# Reading an Arginine-Rich Surface: Binder Variants Against a MarR Family Regulator

The target is a MarR family transcriptional regulator from Mycobacteriales.

Target sequence: MHSRERELTDVVMSVARLIRRRQVAALEPFGLSPSQSRALRVLTRVGEPVRLGFLAERLRIVPRSATDVVDSLEDAGWVRRTPDPNDRRAVLLELTDAGAALAADVAKAQRRESSDVFDDLDESERATLTELLERVDAGHDSRPRDCPTPSI

Starting binder: PSYLLYLLIYDEDFVFILIHNVRAYAHRSRRAARRLRRHAERYERIQNSPDISNEELEREAEEFLRRLEEEGIAEELGFDSVEEMLDAIPRPQ

Predicted complex (target, then binder):
Amino acid sequence: MHSRERELTDVVMSVARLIRRRQVAALEPFGLSPSQSRALRVLTRVGEPVRLGFLAERLRIVPRSATDVVDSLEDAGWVRRTPDPNDRRAVLLELTDAGAALAADVAKAQRRESSDVFDDLDESERATLTELLERVDAGHDSRPRDCPTPSI
Amino acid sequence: PSYLLYLLIYDEDFVFILIHNVRAYAHRSRRAARRLRRHAERYERIQNSPDISNEELEREAEEFLRRLEEEGIAEELGFDSVEEMLDAIPRPQ
């Protein structure tokens, strides 16, 4: 049995992927595509009106694709375009009240779905796991580590 | 597993970036860019299935790459390999 024991790193990565899949699945009752969810999250996190180019850069997609995503969000009533007061030829993007409320509901649902991953653990086991993972995280600099992007 | 396979399985942004940036290849071949997008969108739906096991996802990622090879998409877009093609996808800085 021990000769087939999975590496700790592989297990942690597998659980992280499971959590992320649960978070995507939590979008289904809201009728959100992954692209819509990603854009709403960026707009929520920034918390102020932004230009399309900013959103495209944060999503790491070309402007034409970002326009398509914003069009879908505007059609749904979750995002609006408003004139930029500092540049009359520019348009700003921001959440509507409905979009902000939706983003909050989605975040809540995602937290519920991801917490269910640990249902097979009892309260004591979850507390121990949290403590161990926090110790590892605290033992390494809190700064996020960049994952290298492959180049040819 | 190859680095592409790793990205397909573990990098949450890789397929999203591919889908939304493949139109940059349309000037090389509109047909091949459209087919690449269609395969990537199919894989994204599979990747996001709540019921898929790790073993199934790995198999589907391998199948995604194999279909791109079989259909000659990289060659039609002017690349020497699927790996070169996927590595070259434009990404805004």

Every structure and every effect on binding described here is computed, the effects from a score of the modelled interface; none is measured in a laboratory.

## 1. E44R

The starting design is the current lead. Its Glu44, in helix 3, only grazes the target's Pro34. Can you tell me how binding shifts, if at all, with the E44R variant?

Prediction: it shifts downward, and the current lead stays. Arg44 has no reliable modelled position, so its contacts can't be read. A likely reason is charge: the replacement puts a positive side chain where a negative one faces a target surface rich in arginine.

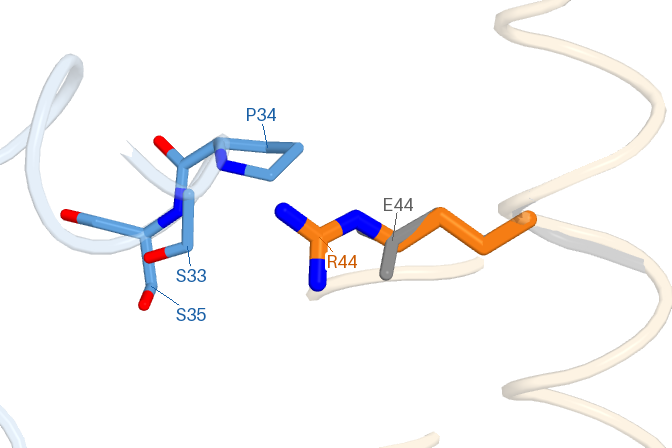
E44R laid onto the earlier design's pose, near target Ser33, Pro34 and Ser35; the old side chain is gray, the new one orange and the target blue. Here and below, any dashes link polar atoms that lie close in one sampled model; the text goes by what most predictions agree on, which may be fewer bonds.

## 2. F16W + P90M

Phe16, in the binder's helix 2, packs against target Ser35, Arg38, Leu59 and Ile61. Pro90, in helix 6, has no steady contact. In which direction does binding change for the F16W + P90M variant?

Prediction: upward, by a large margin, and this variant becomes the current lead. Trp16 keeps all of Phe16's packing and adds a hydrogen bond to target Ser35, while Met90 just reaches Arg60. Tryptophan is large, aromatic and able to hydrogen-bond, which plausibly suits this mixed pocket. Still, the pair is tested together, so the gain can't be assigned to either replacement.

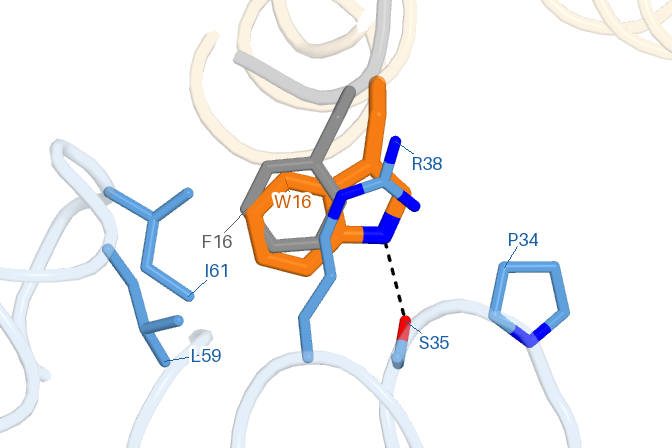
F16W beside target Pro34, Ser35, Arg38, Leu59 and Ile61.

## 3. E12Q

Glu12 sits in a binder loop. It packs on target Arg20 and forms a salt bridge with it, and its backbone hydrogen-bonds to Arg38. Does E12Q weaken the interaction?

Prediction: no, the interaction is essentially unaffected, and the current lead stays. Gln12 loses the salt bridge but keeps the packing and the backbone hydrogen bond. Perhaps those surviving contacts matter more here than the charge.

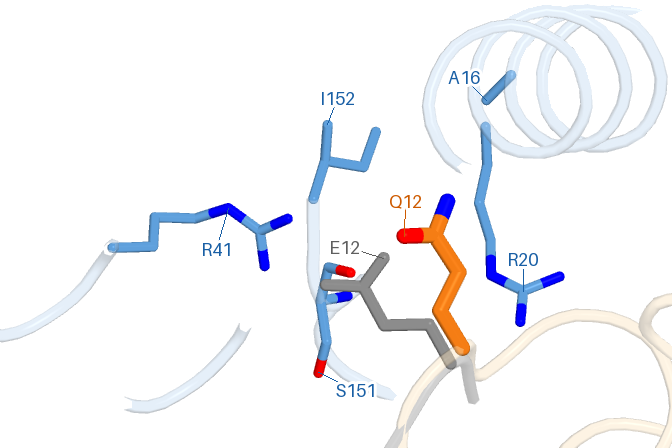
E12Q near target Ala16, Arg20, Arg41, Ser151 and Ile152.

## 4. D11Q + N21Q + L57F

Asp11, in a loop, grazes target Arg60. Asn21, in helix 2, uses its side chain to hydrogen-bond the backbone of Arg60 and Val62, and packs on Ile61 and Val62. Leu57, in helix 4, packs on Arg17. How does binding shift, if at all, when all three change?

Prediction: it shifts sharply downward, and the current lead stays. None of the three new side chains is placed reliably. Glutamine has asparagine's amide but is longer, so it may not fit the same spot; the trio leaves that unproven.

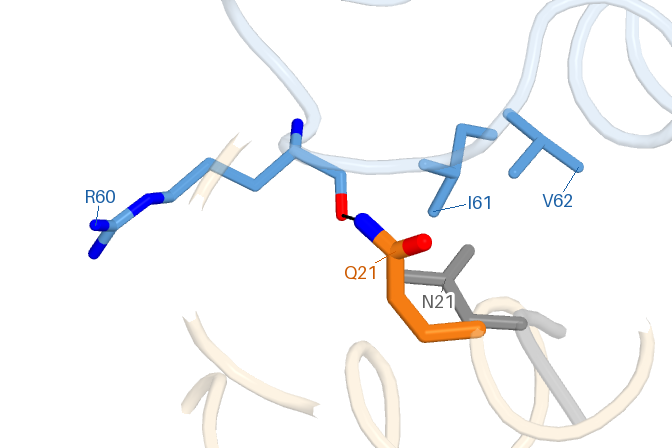
N21Q near target Arg60, Ile61 and Val62.

## 5. Y10R + E12F + M90Q

Tyr10, in helix 1, packs on target Met13. Glu12 has its salt bridge to Arg20 and backbone hydrogen bond to Arg38, and Met90 grazes Arg60. What is the direction of change for the Y10R + E12F + M90Q variant?

Prediction: downward, and the current lead stays. Arg10 still packs on Met13, and Gln90 still grazes Arg60. Phe12 packs on Arg20 but loses both the salt bridge and the backbone hydrogen bond. Elsewhere, Ile52 and Leu57 lose contacts with Arg21 and Arg17. Adding positive charge and removing negative charge beside target arginines is a plausible cost, though the three replacements can't be separated.

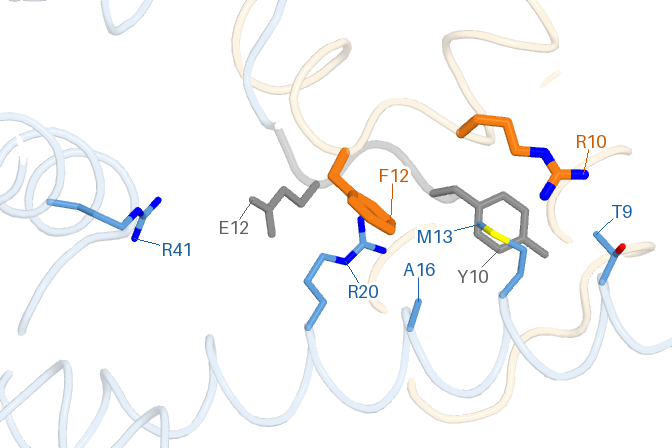
Y10R and E12F near target Thr9, Met13, Ala16, Arg20 and Arg41.

## 6. E12F + E44N

Here Glu12, with the same contacts as before, changes alongside Glu44, which grazes target Pro34. Does E12F + E44N weaken the interaction?

Prediction: yes, it weakens it, and the current lead stays. Phe12 packs on target Arg17 and Arg20, but its backbone no longer bonds to Arg38. Asn44 touches nothing steadily, and hydrogen bonds from Ile52 to Arg21 and from Asn54 to Ser14 disappear. The variant gives up two negative charges near arginines, which may be part of the reason.

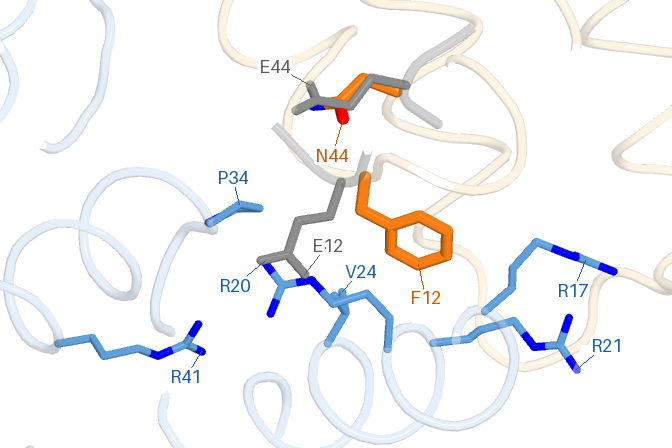
E12F and E44N near target Arg17, Arg20, Arg21, Val24, Pro34 and Arg41.

## 7. R23S

Arg23, in helix 2, looks busy. It packs on target Val62 and Arg64, hydrogen-bonds to Ser65 and forms a salt bridge with Asp68, yet its charge also lies close to the like charge of Arg64. How does binding shift, if at all, with R23S?

Prediction: it doesn't shift noticeably, and the current lead stays. Ser23 has no steady contact at all. Possibly the repulsion from Arg64 offsets much of what the other contacts offer.

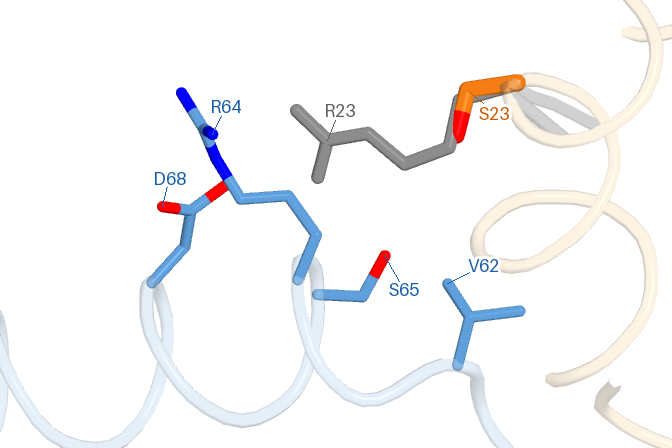
R23S near target Val62, Arg64, Ser65 and Asp68.

## 8. N21M + R23K + I52F

Asn21 holds the backbone of target Arg60 and Val62, Arg23 reaches Asp68, and Ile52, in a loop, hydrogen-bonds to Arg21 through its own backbone. In which direction does binding move when all three are replaced?

Prediction: downward, by a large margin, and the current lead stays. No new side chain is placed reliably. Methionine's side chain can't supply asparagine's amide hydrogen bonds, a likely contributor, but the combination hides each share.

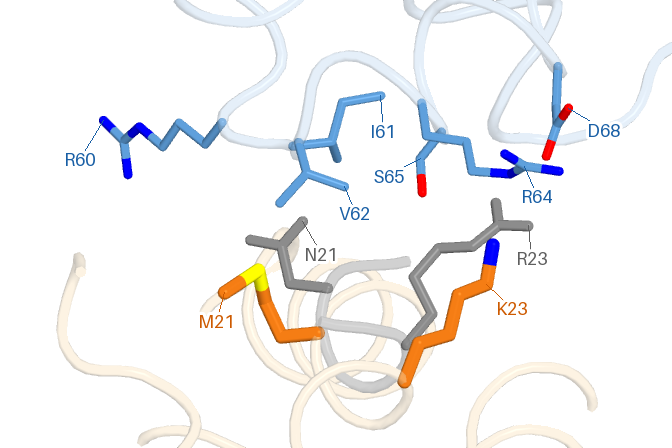
N21M and R23K near target Arg60, Ile61, Val62, Arg64, Ser65 and Asp68.

## 9. E12D + N21Q

Glu12 pairs with target Arg20, and Asn21 bonds to the backbone of Arg60 and Val62. Both replacements look conservative: one keeps the charge, the other the amide. Does E12D + N21Q weaken the interaction?

Prediction: yes, it weakens it greatly, and the current lead stays. Neither new residue has a reliable position. Both side chains change length, so a poorer fit is plausible, but the pair doesn't show which change costs more.

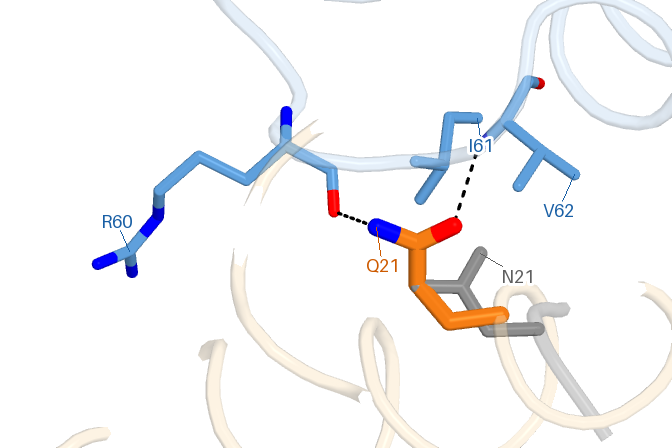
N21Q near target Arg60, Ile61 and Val62.

## 10. N21F + R23K + E44V

Asn21 and Arg23 again leave their contacts along target Arg60 to Asp68, while Glu44 leaves its slight touch on Pro34. How does binding shift, if at all?

Prediction: it shifts sharply downward, and the current lead stays. The new side chains have no reliable positions. Phenylalanine can't replace the amide's hydrogen bonds, which may contribute. Every variant so far that changes Asn21 falls steeply, though never with that change alone.

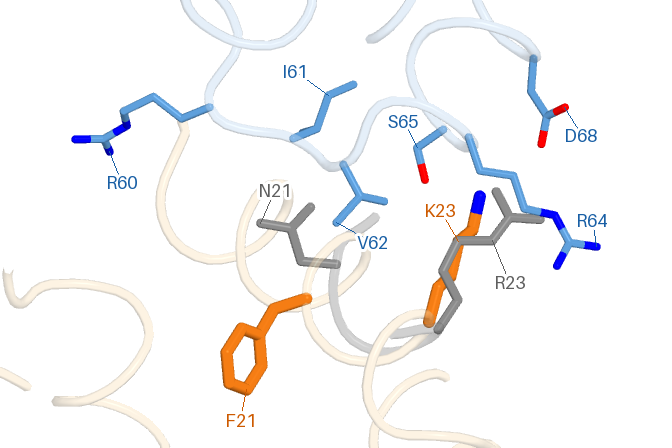
N21F and R23K laid onto the earlier design's pose, near target Arg60, Ile61, Val62, Arg64, Ser65 and Asp68.

## 11. H20N

His20, in helix 2, hydrogen-bonds to target Ser35, packs on Ile61 and Ser65, and bonds to Ser65 through its backbone. What is the direction of change for H20N?

Prediction: upward, and H20N joins the current lead. Asn20 keeps the packing and the backbone hydrogen bond but loses the one to Ser35. The contacts therefore don't explain the gain.

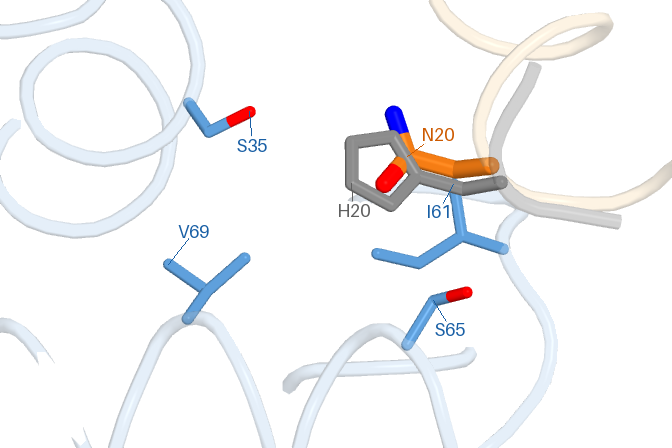
H20N near target Ser35, Ile61, Ser65 and Val69.

## 12. Y3R + E12F + Q47D

Tyr3, in helix 1, has no steady contact. Glu12 has its familiar contacts with target Arg20 and Arg38. Gln47, in helix 3, hydrogen-bonds to Arg20. Does this variant weaken the interaction?

Prediction: no, the interaction tightens, and all three replacements join the current lead. Phe12 packs on target Ala16, Arg17 and Arg20 and this time keeps its backbone hydrogen bond to Arg38. Asp47 forms a salt bridge with Arg20, while Arg3 touches nothing steadily. Perhaps Asp47 makes up for the charge lost at position 12, but the shares aren't separated.

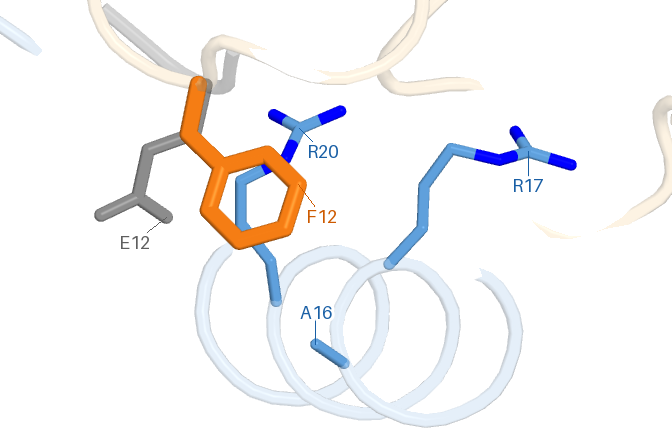
E12F near target Ala16, Arg17 and Arg20.

## 13. W16D + N48R + N54Q

Trp16 packs on target Ser35, Arg38, Leu59 and Ile61 and hydrogen-bonds to Ser35. Asn48, in helix 3, hydrogen-bonds to Arg20, and Asn54, in helix 4, to Ser14. How does binding shift, if at all, when all three change?

Prediction: it shifts downward, and the current lead stays. Asp16 gains a salt bridge with Arg38 and keeps a hydrogen bond to Ser35, but no longer touches Leu59 or Ile61. Arg48 packs on Val24 without the bond to Arg20, and Gln54 merely grazes Arg17. A small charged side chain is a poor substitute for an aromatic one against leucine and isoleucine, which probably contributes.

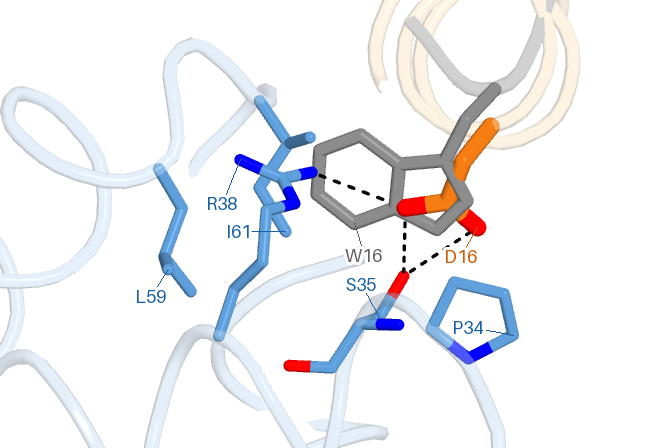
W16D near target Pro34, Ser35, Arg38, Leu59 and Ile61.

## 14. I9M + I52F + L57T

Ile9, in helix 1, grazes target Arg17. Ile52's backbone hydrogen-bonds to Arg21, and Leu57 packs on Arg17. In which direction does binding move for this variant?

Prediction: upward, and all three replacements join the current lead. Met9 packs on Arg17 and bonds to it through its backbone. Phe52 keeps its backbone bond to Arg21, and Thr57 trades packing for a hydrogen bond to Arg21. Tyr10 now packs on Arg17, and the backbones of Ile46 and Asp47 bond to Arg21. The extra contacts fit the gain, without showing which replacement brings it.

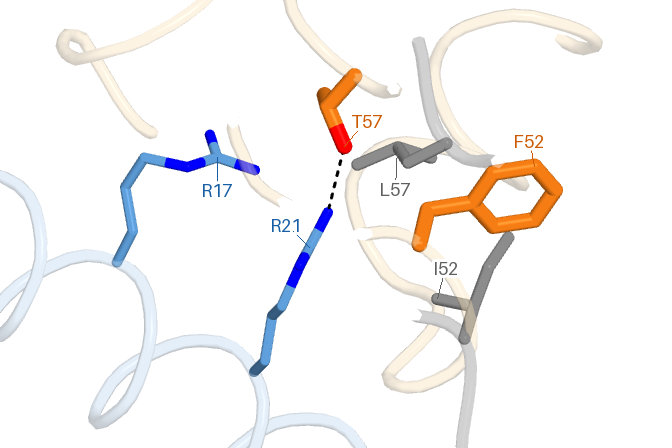
I52F and L57T near target Arg17 and Arg21.

## 15. N48E + T57W + M90W

Asn48 hydrogen-bonds to target Arg20 and packs on Val24, Thr57 hydrogen-bonds to Arg21, and Met90 grazes Arg60. Does N48E + T57W + M90W weaken the interaction?

Prediction: yes, it weakens it, and the current lead stays. Yet Glu48 gains a salt bridge with Arg20, Trp57 packs on Arg17, and Trp90 packs on Arg60. Against that, Met9 loses both contacts with Arg17, and Tyr10 loses its packing there. Bulky Trp57 may crowd them out, but that is only an inference.

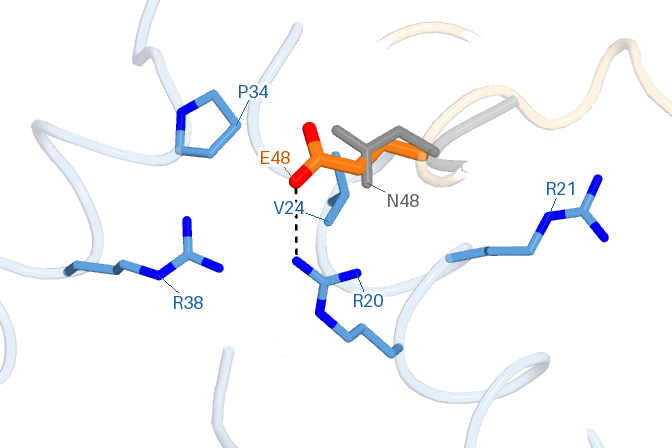
N48E near target Arg20, Arg21, Val24, Pro34 and Arg38.

## 16. Y10F + S53T

Tyr10 packs on target Met13 and Arg17, and Ser53, in a loop, grazes Arg21. How does binding shift, if at all, with Y10F + S53T?

Prediction: it doesn't shift noticeably, and the current lead stays. Phe10 and Thr53 keep the same contacts. The aromatic ring, which both residues have, probably does most of the work at position 10.

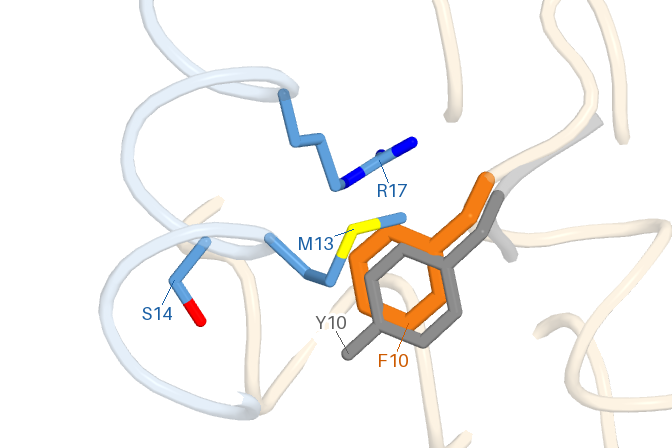
Y10F near target Met13, Ser14 and Arg17.

## 17. M9Q + N20H + D47R

Met9 packs on target Arg17 and bonds to it through its backbone. Asn20 packs on Ile61 and Ser65. Asp47 forms salt bridges with Arg17 and Arg20, and its backbone bonds to Arg20 and Arg21. What is the direction of change?

Prediction: downward, by a large margin, and the current lead stays. Gln9 has no steady contact. His20 regains a hydrogen bond to Ser35, but Arg47 keeps only a backbone bond to Arg21. Tyr10, Ile46 and Asn48 each lose a contact too. Placing arginine among target arginines is a likely cost, though the trio is never split.

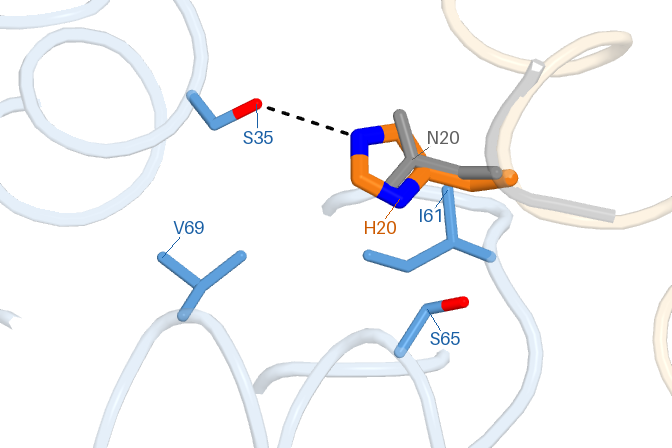
N20H near target Ser35, Ile61, Ser65 and Val69.

## What this target wants from a binder

The last current lead is the best design overall, predicted to bind far better than the start. It carries Y3R, I9M, E12F, F16W, H20N, Q47D, I52F, L57T and P90M.

Final binder: PSRLLYLLMYDFDFVWILINNVRAYAHRSRRAARRLRRHAERYERIDNSPDFSNEETEREAEEFLRRLEEEGIAEELGFDSVEEMLDAIMRPQ

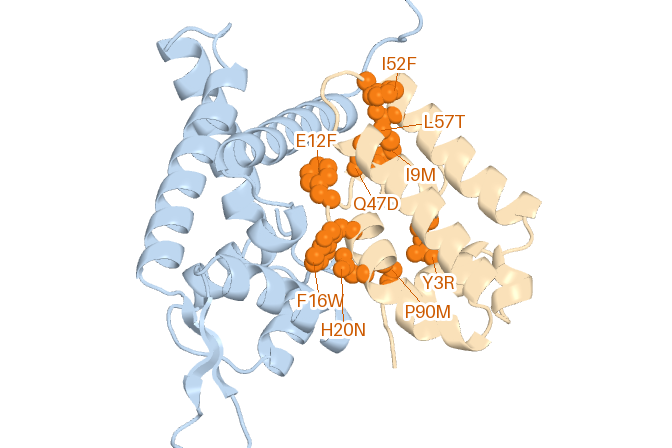
The whole final complex, target pale blue and binder pale orange, with the side chains that differ from the start shown as orange spheres.

The predictions favor a large aromatic at position 16, where the target offers Leu59 and Ile61 beside Ser35 and Arg38; aspartate there appears only in a losing combination. They favor leaving Asn21 alone: glutamine, methionine and phenylalanine all appear in steep losses, always with partners. At position 20, asparagine beats histidine when tested alone.

Facing target Arg17, Arg20 and Arg21, the predictions favor negative or neutral side chains, with aspartate at 47, and advise against adding positive charge. At position 12, phenylalanine appears in both losing and winning sets, and does best where its backbone still bonds to Arg38. An aromatic ring suits position 10, with or without tyrosine's hydroxyl. Methionine at 9 and threonine at 57 belong to a winning set, but neither is proven alone.

Finally, a contact is not a guarantee. Arg23 can lose all of its contacts at little predicted cost, and new contacts at positions 48, 57 and 90 come with a net loss. What counts is whether a replacement leaves its neighbors' contacts in place.